Client: My target is a TusA family sulfurtransferase from Alphaproteobacteria: MGCARGQRSRTIYWNIVPVSSAEIPPTVSVVTLDITDDVCPMTFVRTRIELDRLPADGVLVVLLADGEPLENVPRSAAELGYRVDPPEPHPPGSGIWRITIRHHPQATSGG

My starting minibinder is: MLEEIKKLFRKIWKKVAKISENDPEEAKKVAEKKFKDFSKKTRKKFSSLSWKEYNKIANYMYKFYKAFLEFFDYSKKEKKKLLKIILDYIDKI

Here is the predicted structure of the unmutated complex.
């Protein structure tokens, strides 16, 4: 229940969808943002600024701390209509996480 | 919390506009530090907010920070006009 033991290992979907944050095609523009020293809501603010600049085929990789940033930033990006891959430890045990964010076809103006 | 944010934004904008006349990079650093310091000082207060309240405040911070980043590209005359518009907007929220 409190442990994520079954969620990742039981989610075959994640194992079958190989193109995660780690495998980005060489022709894709990749921008990396390190917000590990920020606290919310500045984490979201900085992420949103980079998303505004992201080309339609671009990928934003965000490095962030466990806790509130990991809870809030992916949720905010998803609510804005971006595609957010499942978070991955970067590396395991560091307290640092990596998320990968891309434009979604339905992500449009209007906010 | 919103009133604390409005007070911070007014302070930052007035100071940044003055600094940016001669040193836009310093103005950028000052604004960034002020936003970061505010978030750190109010961390516990932000973590006690509902998602709706948090999201509202985070969006205001985003809009003002984005406007600040764009502010440096304007002429001195345009900056004066923009500063008034921004300060008036802050008073209305």
């Amino acid at each position: 229940m409190g442990c994520a033991r079954g969620q990742r290992s039981r989610t075959i979907y994640w194992n079958i969808v190989p193109v995660s944050s780690a495998e980005i095609p060489p022709t894709v523009s990749v921008v990396t943002l390190d917000i590990t020293d920020d606290v919310c809501p500045m984490t979201f603010v900085r992420t949103r600024i980079e998303l505004d600049r992201l080309p339609a085929d671009g990928v934003l990789v965000v490095l962030l701390a466990d806790g509130e940033p990991l809870e809030n930033v992916p949720r905010s990006a998803a609510e804005l209509g971006y595609r957010v891959d499942p978070p991955e430890p970067h590396p395991p045990g560091s307290g640092i996480w990596r998320i990968t964010i891309r434009h979604h076809p339905q992500a449009t103006s209007g906010g | 919390m919103l009133e604390e944010i409005k007070k911070l934004f007014r302070k930052i904008w007035k100071k940044v506009a003055k600094i940016s006349e001669n040193d836009p990079e310093e103005a950028k650093k000052v604004a960034e530090k002020k936003f970061k310091d505010f978030s750190k000082k109010t961390r516990k207060k932000f973590s006690s907010l509902s998602w709706k309240e948090y999201n509202k405040i985070a969006n205001y911070m985003y809009k003002f920070y984005k406007a600040f980043l764009e502010f440096f590209d304007y002429s001195k005359k345009e900056k004066k006009k923009l500063l008034k518009i921004i300060l008036d907007y802050i008073d209305k929220i």

How does it sit?

Consultant: Its second and third helices form the interface. Binder F35, F46, Y54, A58, M61, Y62, Y65 and L69 cover a nonpolar patch that includes target P41, M42, F44, V45 and I49. Around it, binder K36, R43 and K66 form salt bridges with target D38, E68 and D52 respectively, while binder W51 lies along the target helix from N72 to E79. These structures, and every verdict on binding, are computed rather than measured.

Client: Is the mutant with L8->K and R43->F a stronger binder than the starting design?

Consultant: No, it is predicted to be weaker. Binder R43, on helix 2, gives up its salt bridge with target E68, and binder S47 loses its hydrogen bond to the same residue. The phenylalanine rests against target V39, C40 and E68, but a ring is probably a poor partner for a carboxylate. Binder position 8 has no stable target contact either way, though a lysine there could disturb the fold. The parent sequence, meaning the best design so far, stays as it is.

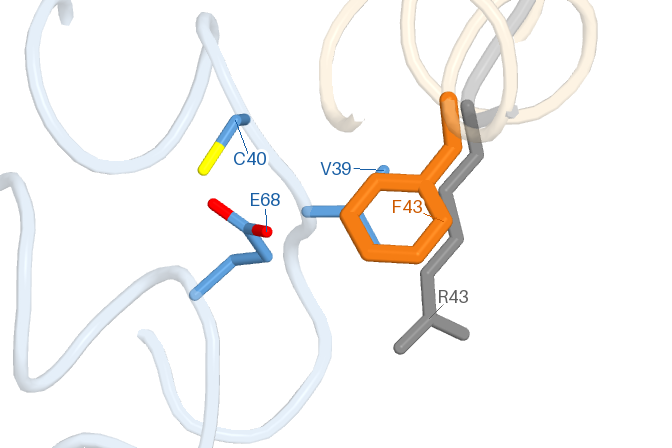
R43->F beside target V39, C40 and E68, with the old side chain gray, the new one orange and target residues blue. Throughout, dashed lines are the polar contacts of just the one model drawn; the discussion ignores those that don't recur across predictions.

Client: Do W51->Q and M61->G improve binding?

Consultant: No, they give a large predicted regression, with no reliable placement of the binder. In the parent sequence, W51 lies against target N72, R75, S76 and E79 and hydrogen-bonds to E79, while binder M61 touches target P41. Glutamine lacks the broad ring, and glycine removes a side chain and tends to loosen helices, so either swap could be responsible.

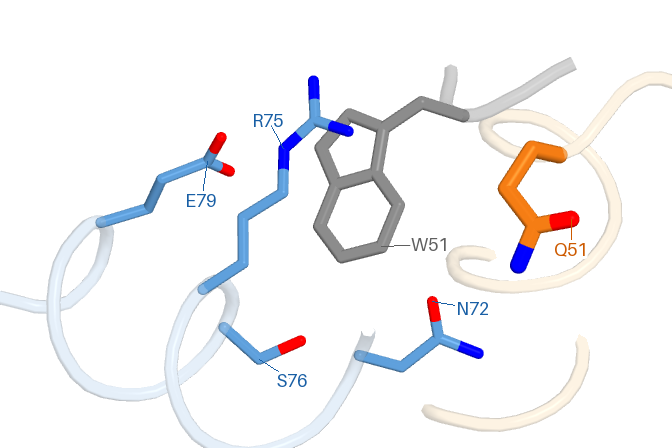
W51->Q laid onto the earlier pose, with target N72, R75, S76 and E79.

Client: What is the expected affinity change for F46->H with L69->S?

Consultant: A large decrease. Binder F46 covers target P41 and binder L69 covers target I49, and neither polar replacement keeps a steady contact. The bridge from binder K36 to target D38 also goes. Binder S39 gains a hydrogen bond to the backbone of target M42, apparently too little to repay the lost nonpolar cover.

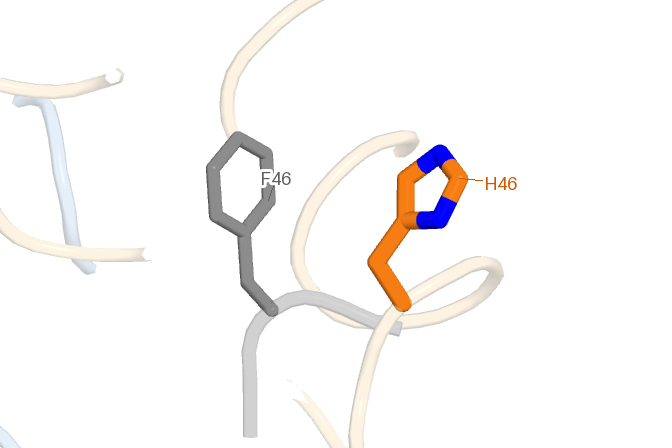
F46->H with the old binder laid onto the new pose and no target residue near enough to draw.

Client: Are F35->I, S47->R and L69->D bad news for binding?

Consultant: Yes, predicted binding suffers. Binder I35 still meets target M42, and binder R47 and D69 form salt bridges with target E68 and R53 respectively. However, the leucine's contact with target I49 disappears, as does the bridge to target D38. Exposed charge pairs compete with water, so the new ones may be worth less than what is lost.

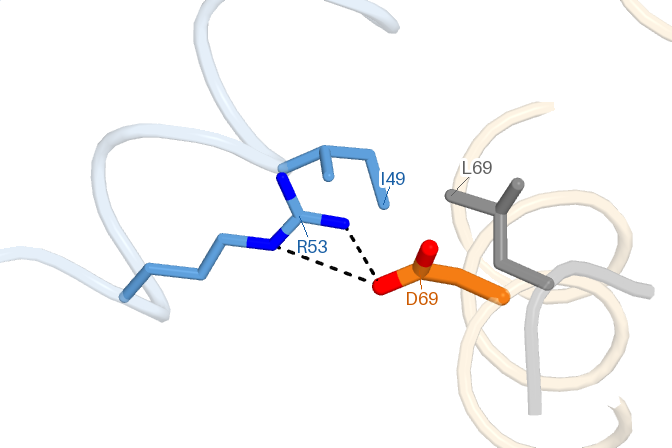
L69->D with target I49 and R53.

Client: How would you characterise the effect of S39->A with Y65->F?

Consultant: Neutral: modelled binding is about the same. Binder position 39 only grazes target V39 through M42 with either side chain. Binder F65 keeps the tyrosine's contacts with target M42, V45 and I49, suggesting that the hydroxyl matters little. Neither swap is carried forward.

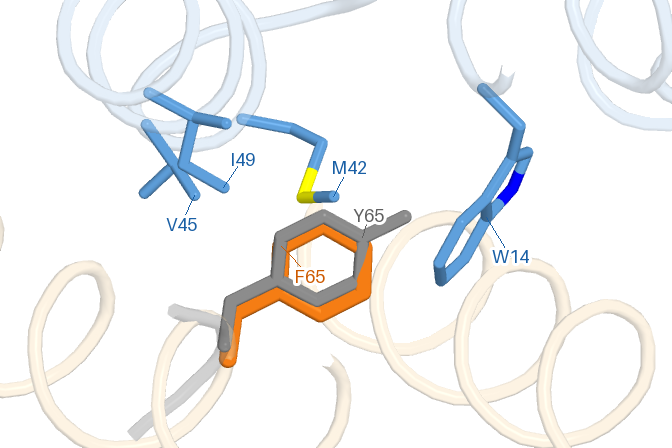
Y65->F with target M42, V45 and I49, the old binder laid onto the new pose.

Client: Will M61->I and L69->F let the binder engage the target more strongly?

Consultant: No, less strongly, by prediction. Binder position 61 shifts from target P41 to V45, and binder F69 fails to keep the leucine's hold on target I49. Both swaps remain hydrophobic, so shape seems to matter along this part of helix 3.

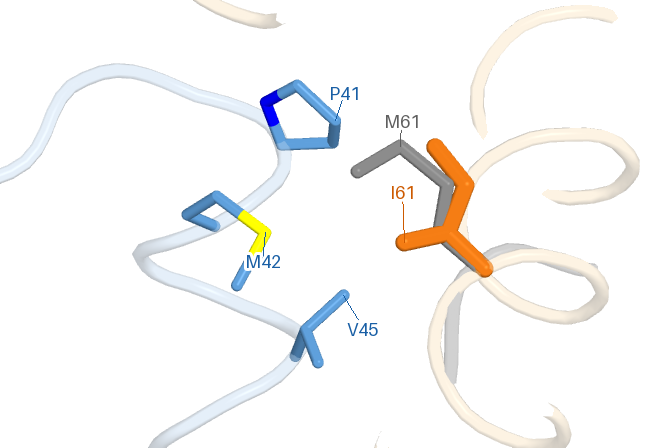
M61->I with target P41, M42 and V45.

Client: Is the mutant with K36->H and K66->I stronger than the parent sequence?

Consultant: No, it is computed to be weaker. Binder H36 merely brushes target D37 and D38, where the lysine has a salt bridge to D38. Binder I66 still touches target I49 but cannot pair with target D52. Removing positive charges that face these acids plausibly explains the decline.

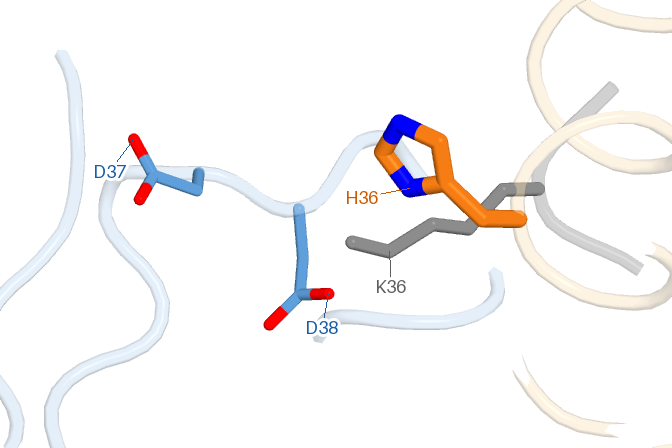
K36->H near target D37 and D38, the old binder laid onto the new pose.

Client: Does K36->H paired with F35->Y represent an improvement?

Consultant: No, predicted binding is neither better nor worse. Binder Y35 stays against target M42, and binder H36 again loses the bridge to target D38. That bridge looks dispensable here, which casts suspicion on K66->I in the previous mutant, although the tyrosine could be compensating.

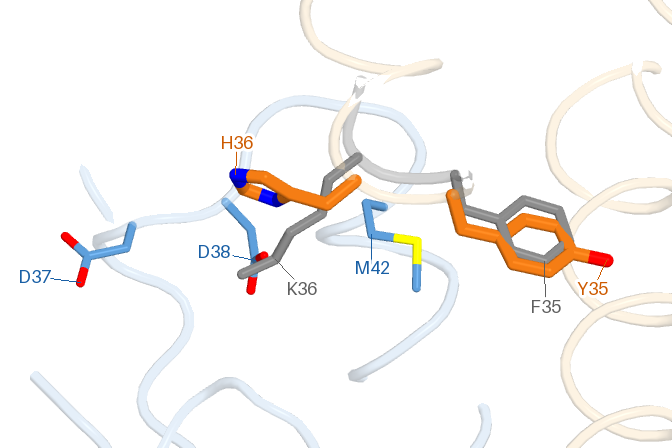
K36->H and F35->Y with target D37, D38 and M42, the old binder laid onto the new pose.

Client: What affinity change should I expect from F46->Y and Y62->E?

Consultant: A large predicted decrease, and no dependable bound arrangement. Binder Y62 normally lies against target R48, I49 and D52 and hydrogen-bonds to D52. Glutamate removes the ring and would bring negative charge near that aspartate. The hydroxyl added at binder position 46, beside target P41, may hurt too.

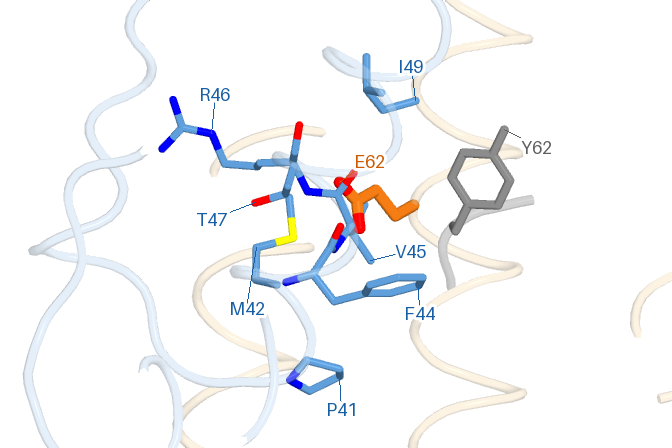
Y62->E laid onto the earlier pose, with target residues including F44, V45 and I49.

Client: Frankly, do W51->D and N59->Q spell trouble?

Consultant: Yes, modelled binding suffers badly, and the binder finds no convincing position. Aspartate would replace the tryptophan's broad surface with a small acid near target E79. Binder N59 touches target F44, so its swap may contribute, but both mutants lacking binder W51 fare very poorly, suggesting that it is an anchor.

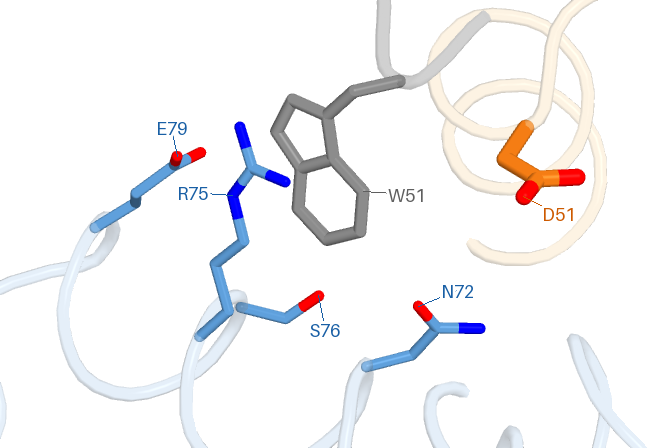
W51->D laid onto the earlier pose, with target N72, R75, S76 and E79.

Client: Characterise the effect of Y65->F with L69->Y.

Consultant: Unfavourable: predicted binding falls. Binder Y69 reaches target I49, but binder F65 now touches only target M42 and V45. On helix 2, binder F35 leaves target M42 and binder K36 loses its bridge to target D38. Since Y65->F is tolerated alongside S39->A, the bulky ring at position 69 is the likelier cause.

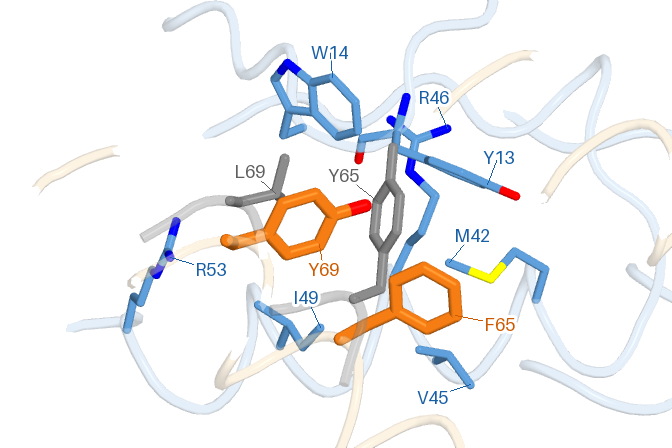
Y65->F and L69->Y with target residues including M42, V45 and I49, the old binder laid onto the new pose.

Client: Will F35->M, Y65->F and L69->R give a tighter hold?

Consultant: No, a looser one is predicted. Binder R69 touches target I49 and bridges to target E50, but also sits against the like charge of target R53. Binder M35 loses target M42, and binder F65 loses target I49. Thinner nonpolar packing and repulsion may together outweigh the new bridge.

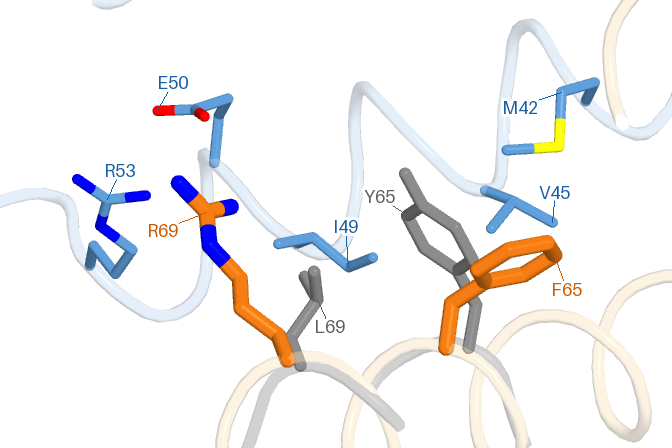
Y65->F and L69->R with target M42, V45, I49, E50 and R53.

Client: Do Y54->V and N55->Y make a stronger binder?

Consultant: No, a weaker one, as modelled. Binder Y54 spans target C40, P41 and N72, whereas the shorter valine meets target F44 instead. Binder Y55 settles against target S76, which the asparagine only skims. That neighbouring ring apparently cannot substitute for the original.

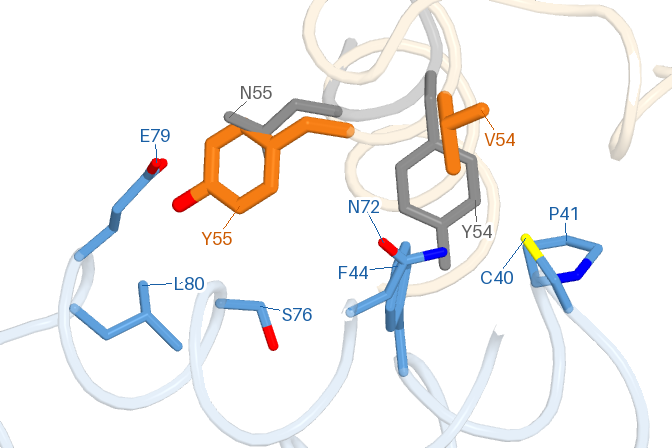
Y54->V and N55->Y with target residues including C40, P41, F44, N72 and S76.

Client: Is the mutant with A58->Q and F68->I an improvement?

Consultant: Yes, a predicted improvement. Binder A58, on helix 3, touches only target F44. Glutamine keeps that contact, reaches target P41 and hydrogen-bonds to target S76, while binder Y54 gains a hydrogen bond to target N72. A longer side chain with a polar tip seems to suit this edge of the nonpolar patch. Binder position 68 makes no lasting target contact either way, but could act through the fold. Both swaps enter the parent sequence.

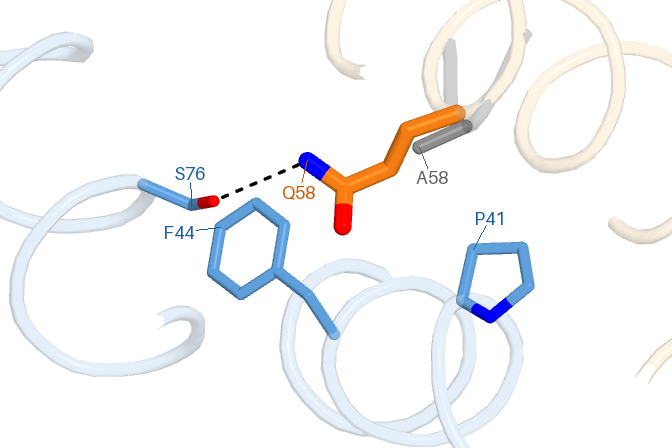
A58->Q with target P41, F44 and S76.

Client: What is the expected affinity change for F35->H, F46->Y and Y65->F?

Consultant: A large decrease, with no trustworthy pose. In the parent sequence, F35 and Y65 both meet target M42, and binder F46 meets target P41. Histidine and tyrosine add polarity against those nonpolar residues, which may be the problem. F46->Y also appears in an earlier mutant that loses its pose, though never alone.

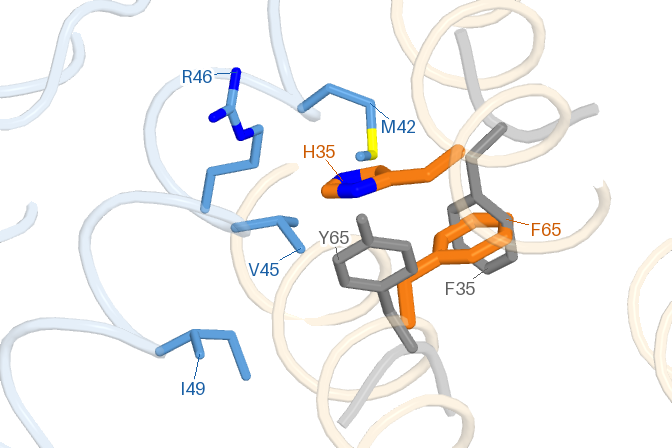
Y65->F and F35->H laid onto the earlier pose, with target M42, V45, R46 and I49.

Client: Is combining F35->L, K36->R and F46->M bad news?

Consultant: No, good news: predicted binding rises. Binder L35 keeps target M42, binder M46 keeps target P41, and binder R36 bridges to target D38 while remaining near the positive target R46. Binder R43 gains contact with target V39. Nonaromatic hydrophobic side chains may let helix 2 settle better, but such similar contacts do not single out a cause. All three swaps join the parent sequence.

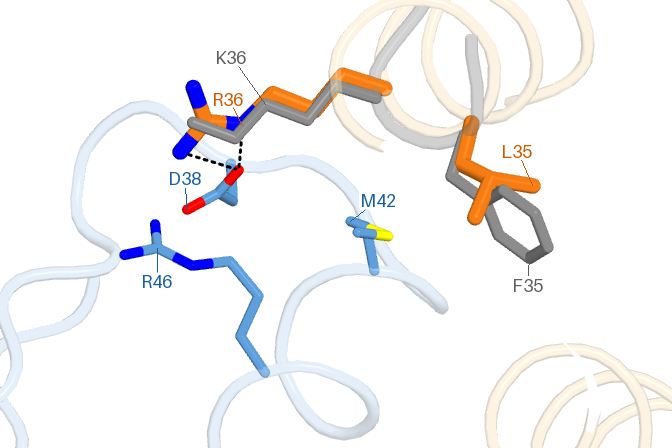
K36->R and F35->L with target D38, M42 and R46, the old binder laid onto the new pose.

Client: How would you describe the effect of L35->A, R36->H and Y62->F?

Consultant: Unfavourable: computed binding drops. Binder F62 retains target V45, R48 and I49 but has no hydroxyl to bond with target D52. Binder H36 trades the bridge to target D38 for a hydrogen bond to the backbone of target D37. Binder A35 still touches target M42, while binder E32 loses a bridge to target R46. The lost polar pairings may share the blame.

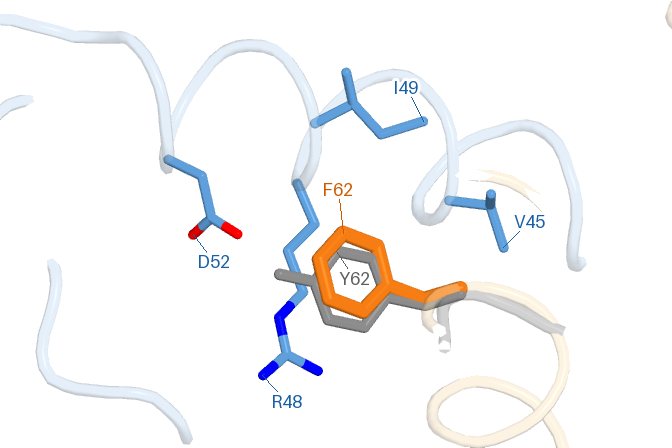
Y62->F with target V45, R48, I49 and D52.

Client: Will R36->K, Q58->E and Y65->L let the binder engage more strongly?

Consultant: No, less strongly, according to the prediction. Binder E58 stays against target P41 and F44 but loses the hydrogen bond to target S76. Binder L65 keeps target I49 without reaching target M42 or V45, and binder K36 pairs with target D37 instead of D38. Binder S39 and R43 also stop packing against target V39. Any of these changes could contribute.

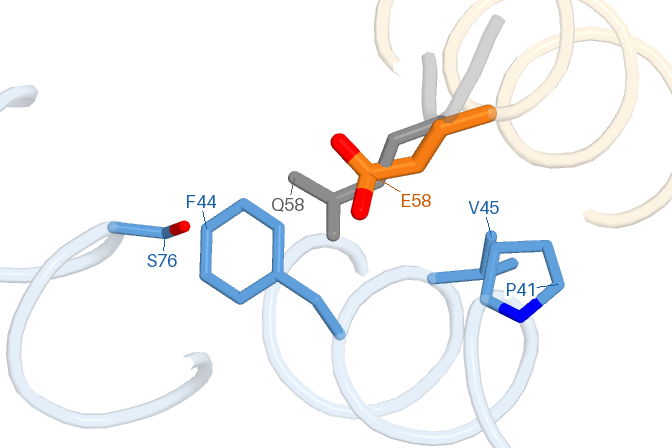
Q58->E with target P41, F44, V45 and S76.

Client: Which design is best overall?

Consultant: The one carrying F35->L, K36->R, F46->M, A58->Q and F68->I, which is predicted to bind better than the start: MLEEIKKLFRKIWKKVAKISENDPEEAKKVAEKKLRDFSKKTRKKMSSLSWKEYNKIQNYMYKFYKAILEFFDYSKKEKKKLLKIILDYIDKI

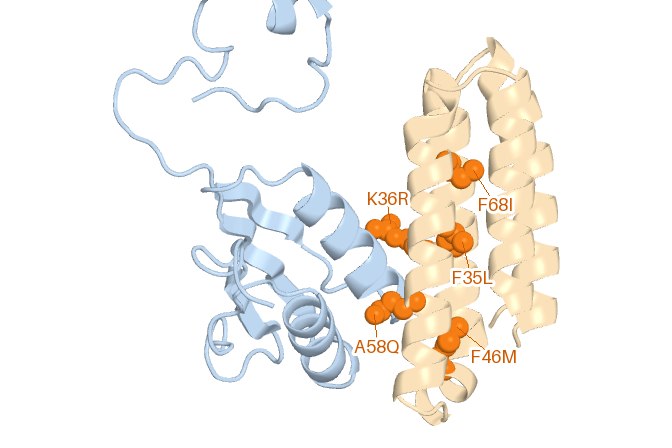
The whole final complex, with the target pale blue, the binder pale orange and side chains that differ from the start as orange spheres.

Client: So what does this target want from a binder?

Consultant: The predictions favour a well-fitted nonpolar centre with polar partners around it, though the swaps come in groups, so each position's role is inferred. In the centre, they favour binder L35 on target M42, binder M46 and M61 on target P41, an aromatic ring at binder 65 across target M42, V45 and I49, and binder L69 on target I49.

Binder W51, Y54, Q58 and Y62 combine packing with hydrogen bonds to target E79, N72, S76 and D52 respectively. At the rim, binder R36, R43 and K66 answer target D38, E68 and D52, and binder E32 answers target R46.

On the binder, the predictions argue against removing the rings at 51, 54 and 62, putting acids at 51, 58 or 62, or placing polar rings at 46. Every mutant that replaces L69 also fares worse, even when it gains a salt bridge.